Q: A phenylalanine sits in a loop at one side of this site, between helical stretches of the target, a DUF2093 domain-containing protein from Pseudomonadota. The binder is a nanobody, numbered sequentially rather than by an antibody scheme.

Target: MLNKLGLSGHGEAKVEYLDGDFRIISPGAYVLCAVTGERIPLEQLSLWSVDRQEAYATPQIALERTFPNAAKKKA

Starting binder: EVQLVESGGGLVQPGRSLTLSCAASGSILSTYIMGWYRQAPGKQRELVAAYLGGATYAADSVKGRFTISRDNAKNSIYLQMNSLRPEDTALYYCARQDLWRPDLKYWGQGTQVTVSS

In silico complex, binder last:
């Protein structure tokens, strides 16, 4: 589902992250997870930090990004 | 906008179990990080366990002994504490943290857990 918002695109979208929402700056199909580099399709994007302007692929990644001291034993 | 009330603390012997509860009177959506923190006298407040969207995290000092869980129908989070040790003695706080703005936290007033023989 590459065009959830009626946007066309195949590459990386550029987005601005806001409180509870995000705004498309440049059309595209996905953003990159800030921690792993995984592609996150825009229709699945639900986890981000406004302060860091970062998106996260999974809740576990978001937790580890938020609490780095608690995740000191990383794989 | 959100109020958090912890309960379930008390005095227990080492090796015993307690369950802490945190009732929320506001939104604890699946995109909020819900957490348990503790503060022992003379120490900094530290993360004990966190919950986000089905994922959990526990500090190494409590891993395997403490489990965080969430009940959406009751708008509550819980901390199951097993195999309690004297070093777990602390004031335990529930917190809601916005993933969007991680420095913005809402705190409860705390519930005291004392582990002593």

How do they meet?

A: That phenylalanine, target F67, touches binder I33, L47, A50 and Q97. CDR2 lies against the target's helical residues, while CDR3 reaches its loops around D19 and W48. All structures and binding effects here are model predictions, not experimental findings. Each candidate makes one change to the template, the best design so far.

Q: What is the verdict on I33→T?

A: Detrimental, by prediction. In CDR1, I33 rests against target L63, T66 and F67, whereas the threonine candidate cannot be placed reliably. A hydroxyl probably suits this largely nonpolar patch poorly.

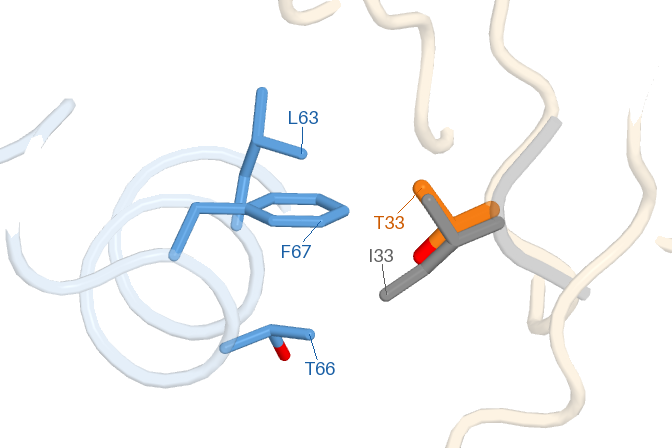
I33→T, with the old side chain gray, the new one orange, and target L63, T66 and F67 blue. Here and below, any dashes link polar atoms that lie close in one sampled model; the text follows the consensus of the predictions, so the two can differ.

Q: Is L52→K expected to enhance or reduce affinity?

A: It is expected to reduce it. L52 in CDR2 covers target P59 and L63. The lysine candidate has no dependable modelled position, but putting a charge against those hydrophobic residues is plausibly costly.

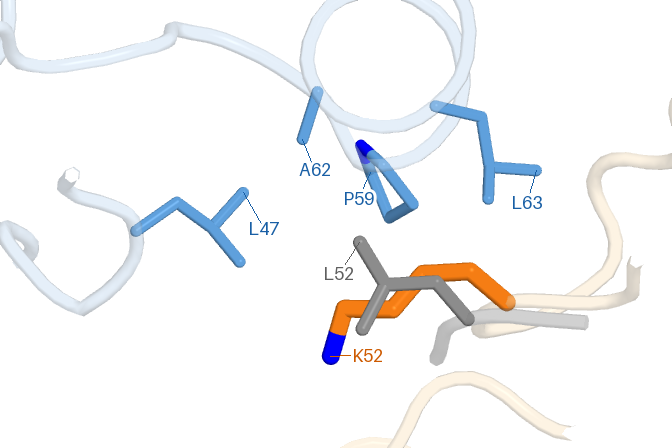
L52→K beside target L47, P59, A62 and L63.

Q: Were the binder to carry I33→W, how would it fare?

A: Likely far worse than the template. Isoleucine's fit against target L63, T66 and F67 gives way to an uncertain arrangement. Tryptophan is presumably too bulky, suggesting that size matters here as well as hydrophobicity.

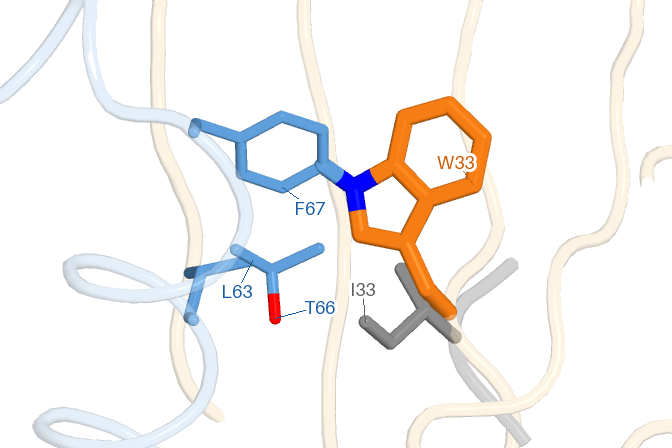
I33→W beside target L63, T66 and F67.

Q: What consequence does T56→S have for binding?

A: Essentially none is predicted. This CDR2 threonine grazes target Q60 and L63, and serine still grazes L63, so the missing methyl seems to matter little.

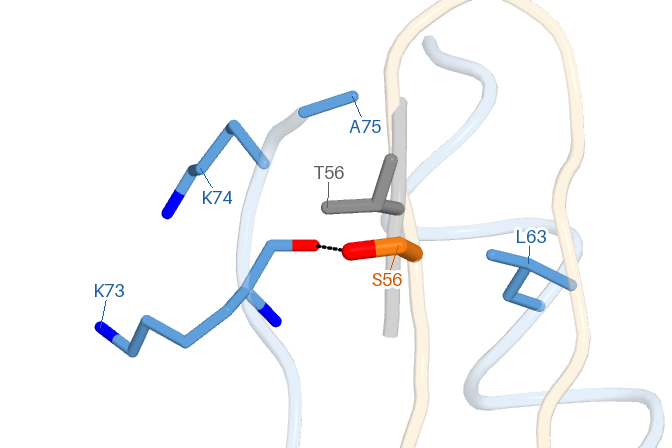
T56→S with target L63, K73, K74 and A75.

Q: And the verdict on G53→S?

A: Neutral in the model. Serine turns a glancing CDR2 contact with target P59 into closer packing, without evident benefit. The starting binder remains the template.

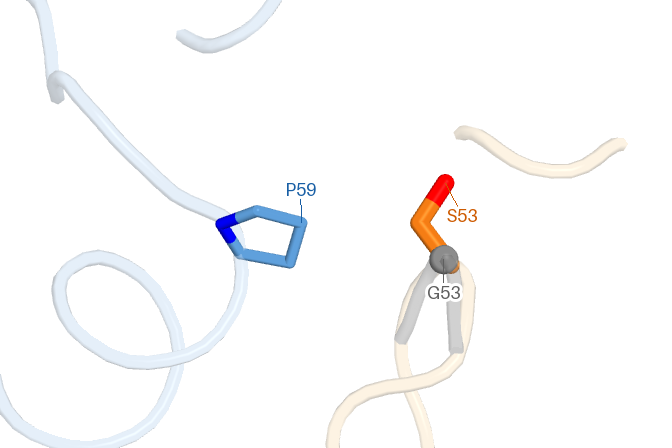
G53→S beside target P59.

Q: Should Y57→L raise or lower affinity?

A: It is expected to raise it, and this candidate becomes the template. The CDR2 tyrosine leans on target A70, while leucine reaches L63 and E64 as well. The smaller, branched side chain may sit better against this helical surface. Binder R101 also gains packing against target D19.

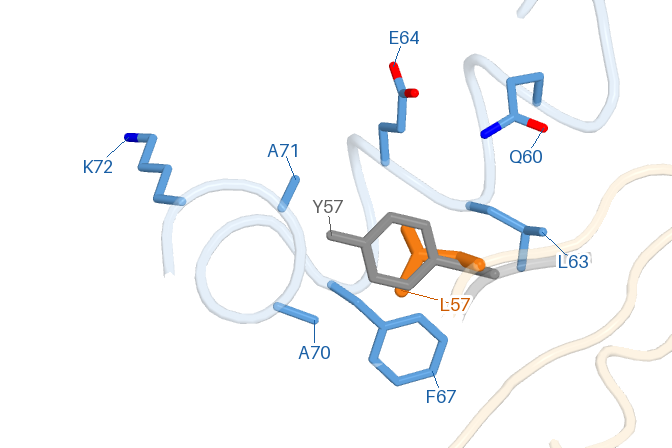
Y57→L among target Q60, L63, E64, F67, A70, A71 and K72.

Q: How would a candidate with D98→S compare with that template?

A: Likely better, so S98 is carried forward with L57. Neither residue at this CDR3 position keeps a lasting contact with the target, although binder R101 gains packing against target D51. Removing a negative charge may help a loop that approaches target D19 and D51, but that is an inference.

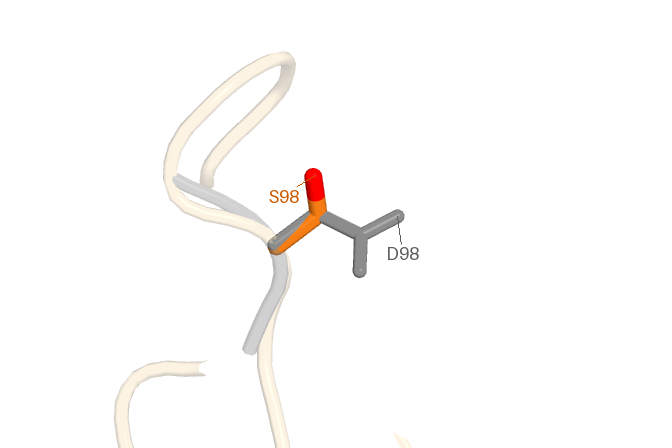
D98→S, with no target residue close enough to be drawn.

Q: What does L57→I do to binding?

A: Predicted binding is about unchanged, and L57 stays. In this template, both isomers contact target L63, E64, F67, A70 and A71. Binder K63 gains a hydrogen bond to the backbone of target A70, while binder T56 loses its backbone hydrogen bond to target Q60 and binder Q97 loses its packing against target F67. These shifts may offset one another.

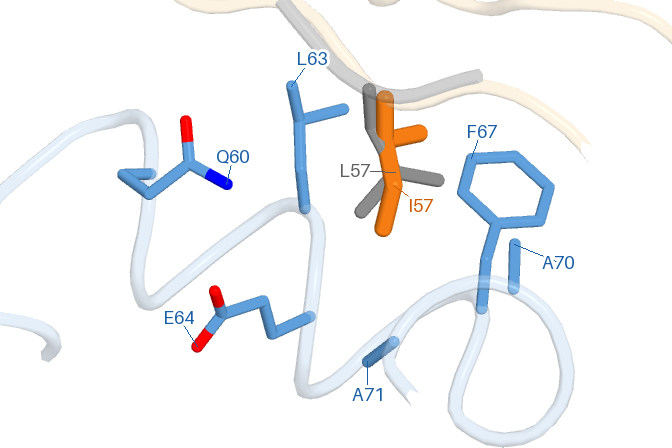
L57→I among target Q60, L63, E64, F67, A70 and A71.

Q: What is the verdict on R101→G?

A: Predicted to be detrimental. This CDR3 arginine lies against target D19, V50 and D51, forming salt bridges with both aspartates. Glycine only brushes D51, so lost charge pairing is a likely cause. Binder Q97, L99 and P102 also lose their respective packing against target F67, Y56 and T66.

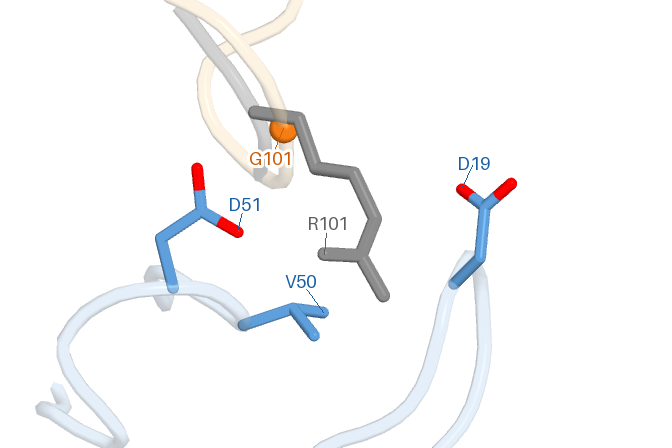
R101→G beside target D19, V50 and D51.

Q: Is Q97→I expected to enhance affinity or reduce it?

A: It is expected to enhance it, and I97 joins L57 and S98 in the template. The contacts do not explain this: glutamine at this CDR3 position presses on target F67, isoleucine hardly reaches it, and binder L99 loses packing against target W48 and Y56. Perhaps a β-branched residue supports the base of the loop.

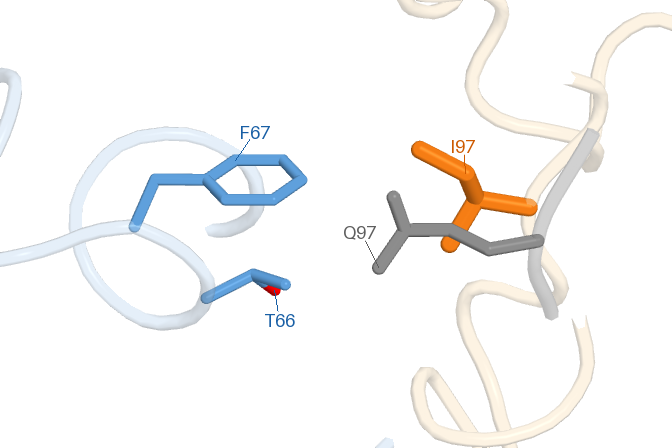
Q97→I beside target T66 and F67.

Q: Were the binder to carry W100→V, how would it do?

A: Likely worse than the template. W100 in CDR3 lies against target G20 and W48, hydrogen-bonds to the backbone of S46, and pairs backbone to backbone with V50. Valine contacts target W48 and V50 and makes backbone hydrogen bonds with V50 and D51, but gives up G20 and S46. The indole's reach and its NH group probably both contribute.

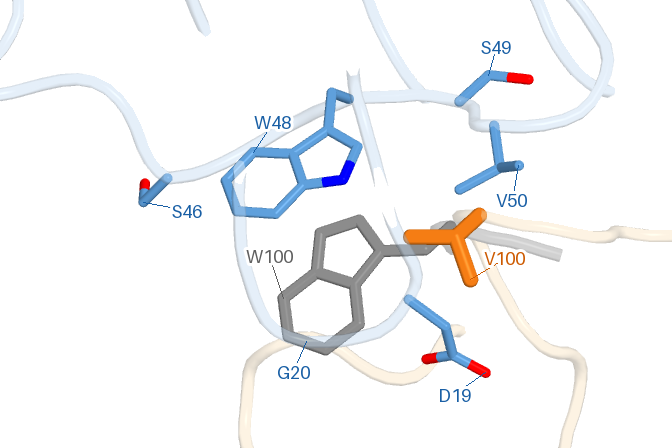
W100→V among target D19, G20, S46, W48, S49 and V50.

Q: What consequence does I33→V have?

A: Little or none for modelled binding, so I33 stays. Valine keeps target L63 and F67 but lets go of T66, and binder A50 loses its packing against target F67. Valine has nearly threonine's shape, so its acceptance suggests that polarity is threonine's problem, though the templates differ.

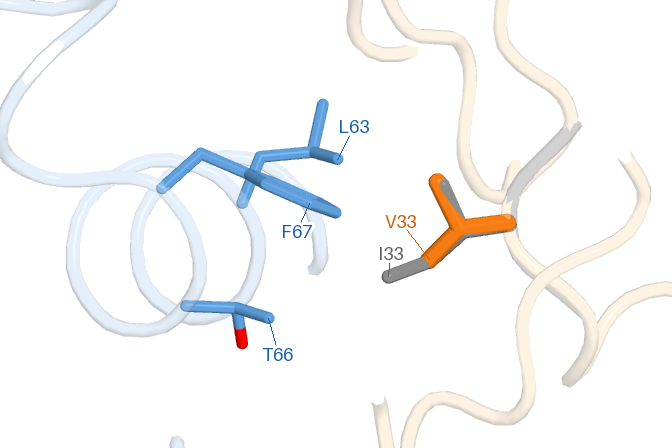
I33→V beside target L63, T66 and F67.

Q: The verdict on G53→F?

A: Neutral, as computed, and G53 stays. Phenylalanine settles against target P59, which glycine only skims, while binder L99 loses contact with target A62. As with serine, more contact at this proline brings no clear gain.

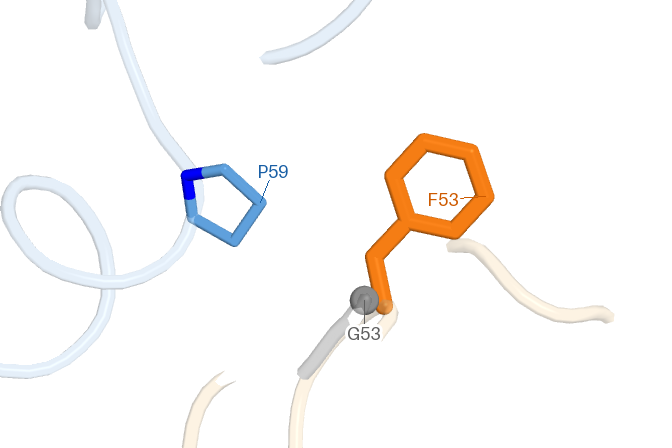
G53→F beside target P59.

Q: Is T31→V likely to raise or lower affinity?

A: It is expected to do neither, so the template stands. T31 in CDR1 just reaches target S46, and valine makes no persistent contact. The position appears peripheral.

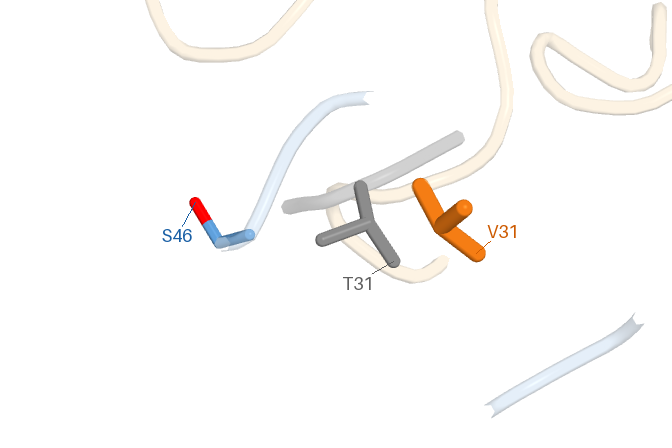
T31→V near target S46.

Q: How would I97→L fare against the template?

A: Likely worse, even though leucine packs against target F67 more fully than isoleucine does. Contact alone does not account for that. Glutamine and leucine both lack β-branching and both trail isoleucine, which fits a role in shaping the binder's own backbone.

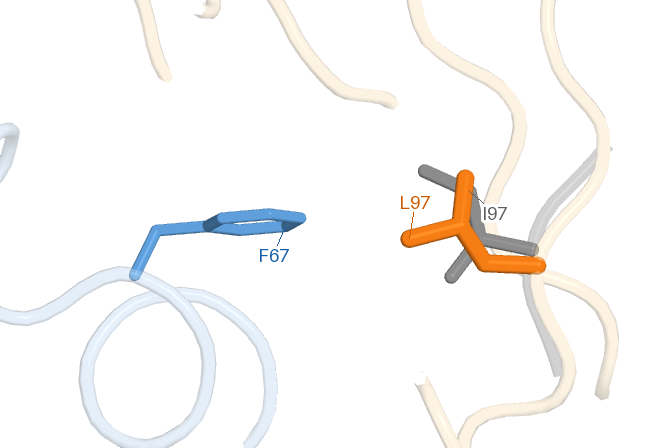
I97→L beside target F67.

Q: What effect does A58→R have on binding?

A: None of note is predicted, and A58 stays. Either side chain at this CDR2 position makes only slight contact with target A70, so the added charge apparently finds no partner.

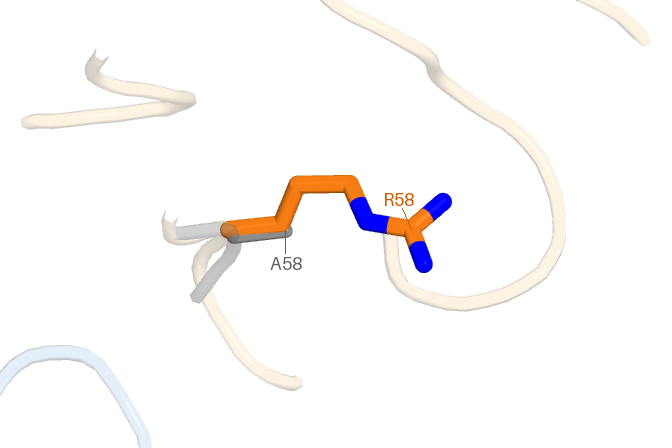
A58→R, with no target residue near enough to be drawn.

Q: What is the verdict on R101→G in the template that carries I97?

A: Strongly detrimental, by prediction. Here arginine rests against target D19 and V50 and forms a salt bridge with D51. Glycine keeps only a faint touch on D51, and binder P102 again loses target T66. The penalty appears in both templates, though the contacts do not explain why it is larger here.

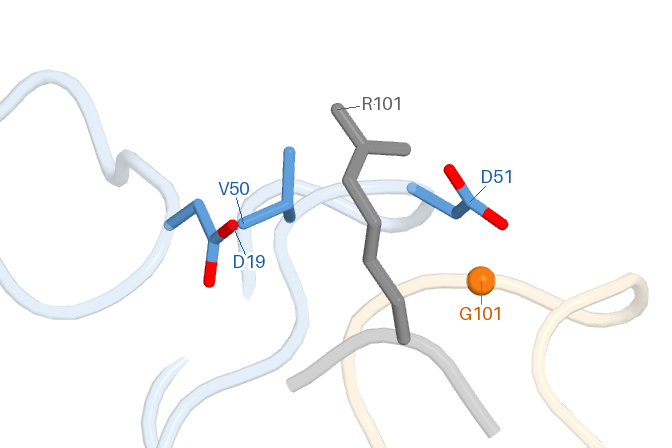
R101→G in the I97 template, beside target D19, V50 and D51.

Q: Which design is best overall?

A: The one carrying Y57→L/Q97→I/D98→S. It is predicted to be far better than the starting binder, and its interface is modelled with confidence.

Its sequence: EVQLVESGGGLVQPGRSLTLSCAASGSILSTYIMGWYRQAPGKQRELVAAYLGGATLAADSVKGRFTISRDNAKNSIYLQMNSLRPEDTALYYCARISLWRPDLKYWGQGTQVTVSS

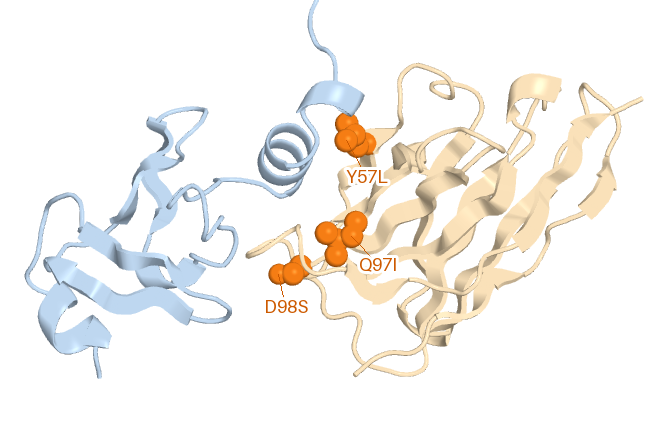
The whole complex, with the target pale blue, the binder pale orange and the side chains of Y57→L/Q97→I/D98→S as orange spheres.

Q: What does this target want from a binder?

A: The predictions favor moderately sized aliphatic side chains over target P59, L63 and F67: isoleucine or valine at binder position 33, leucine at 52, and leucine or isoleucine at 57, with binder L47 and A50 alongside. In CDR3 they favor W100 against the target's loops at G20, S46 and W48, and a positive R101 facing target D19 and D51. They also favor binder I97 and S98, probably for indirect reasons.

On the binder, they disfavor a polar or very large residue at 33, lysine at 52, tyrosine at 57, glutamine or leucine at 97, aspartate at 98, and trimming W100 or R101. The changes tried at binder positions 31, 53, 56 and 58 make little predicted difference, and extra contact alone does not reliably improve modelled binding.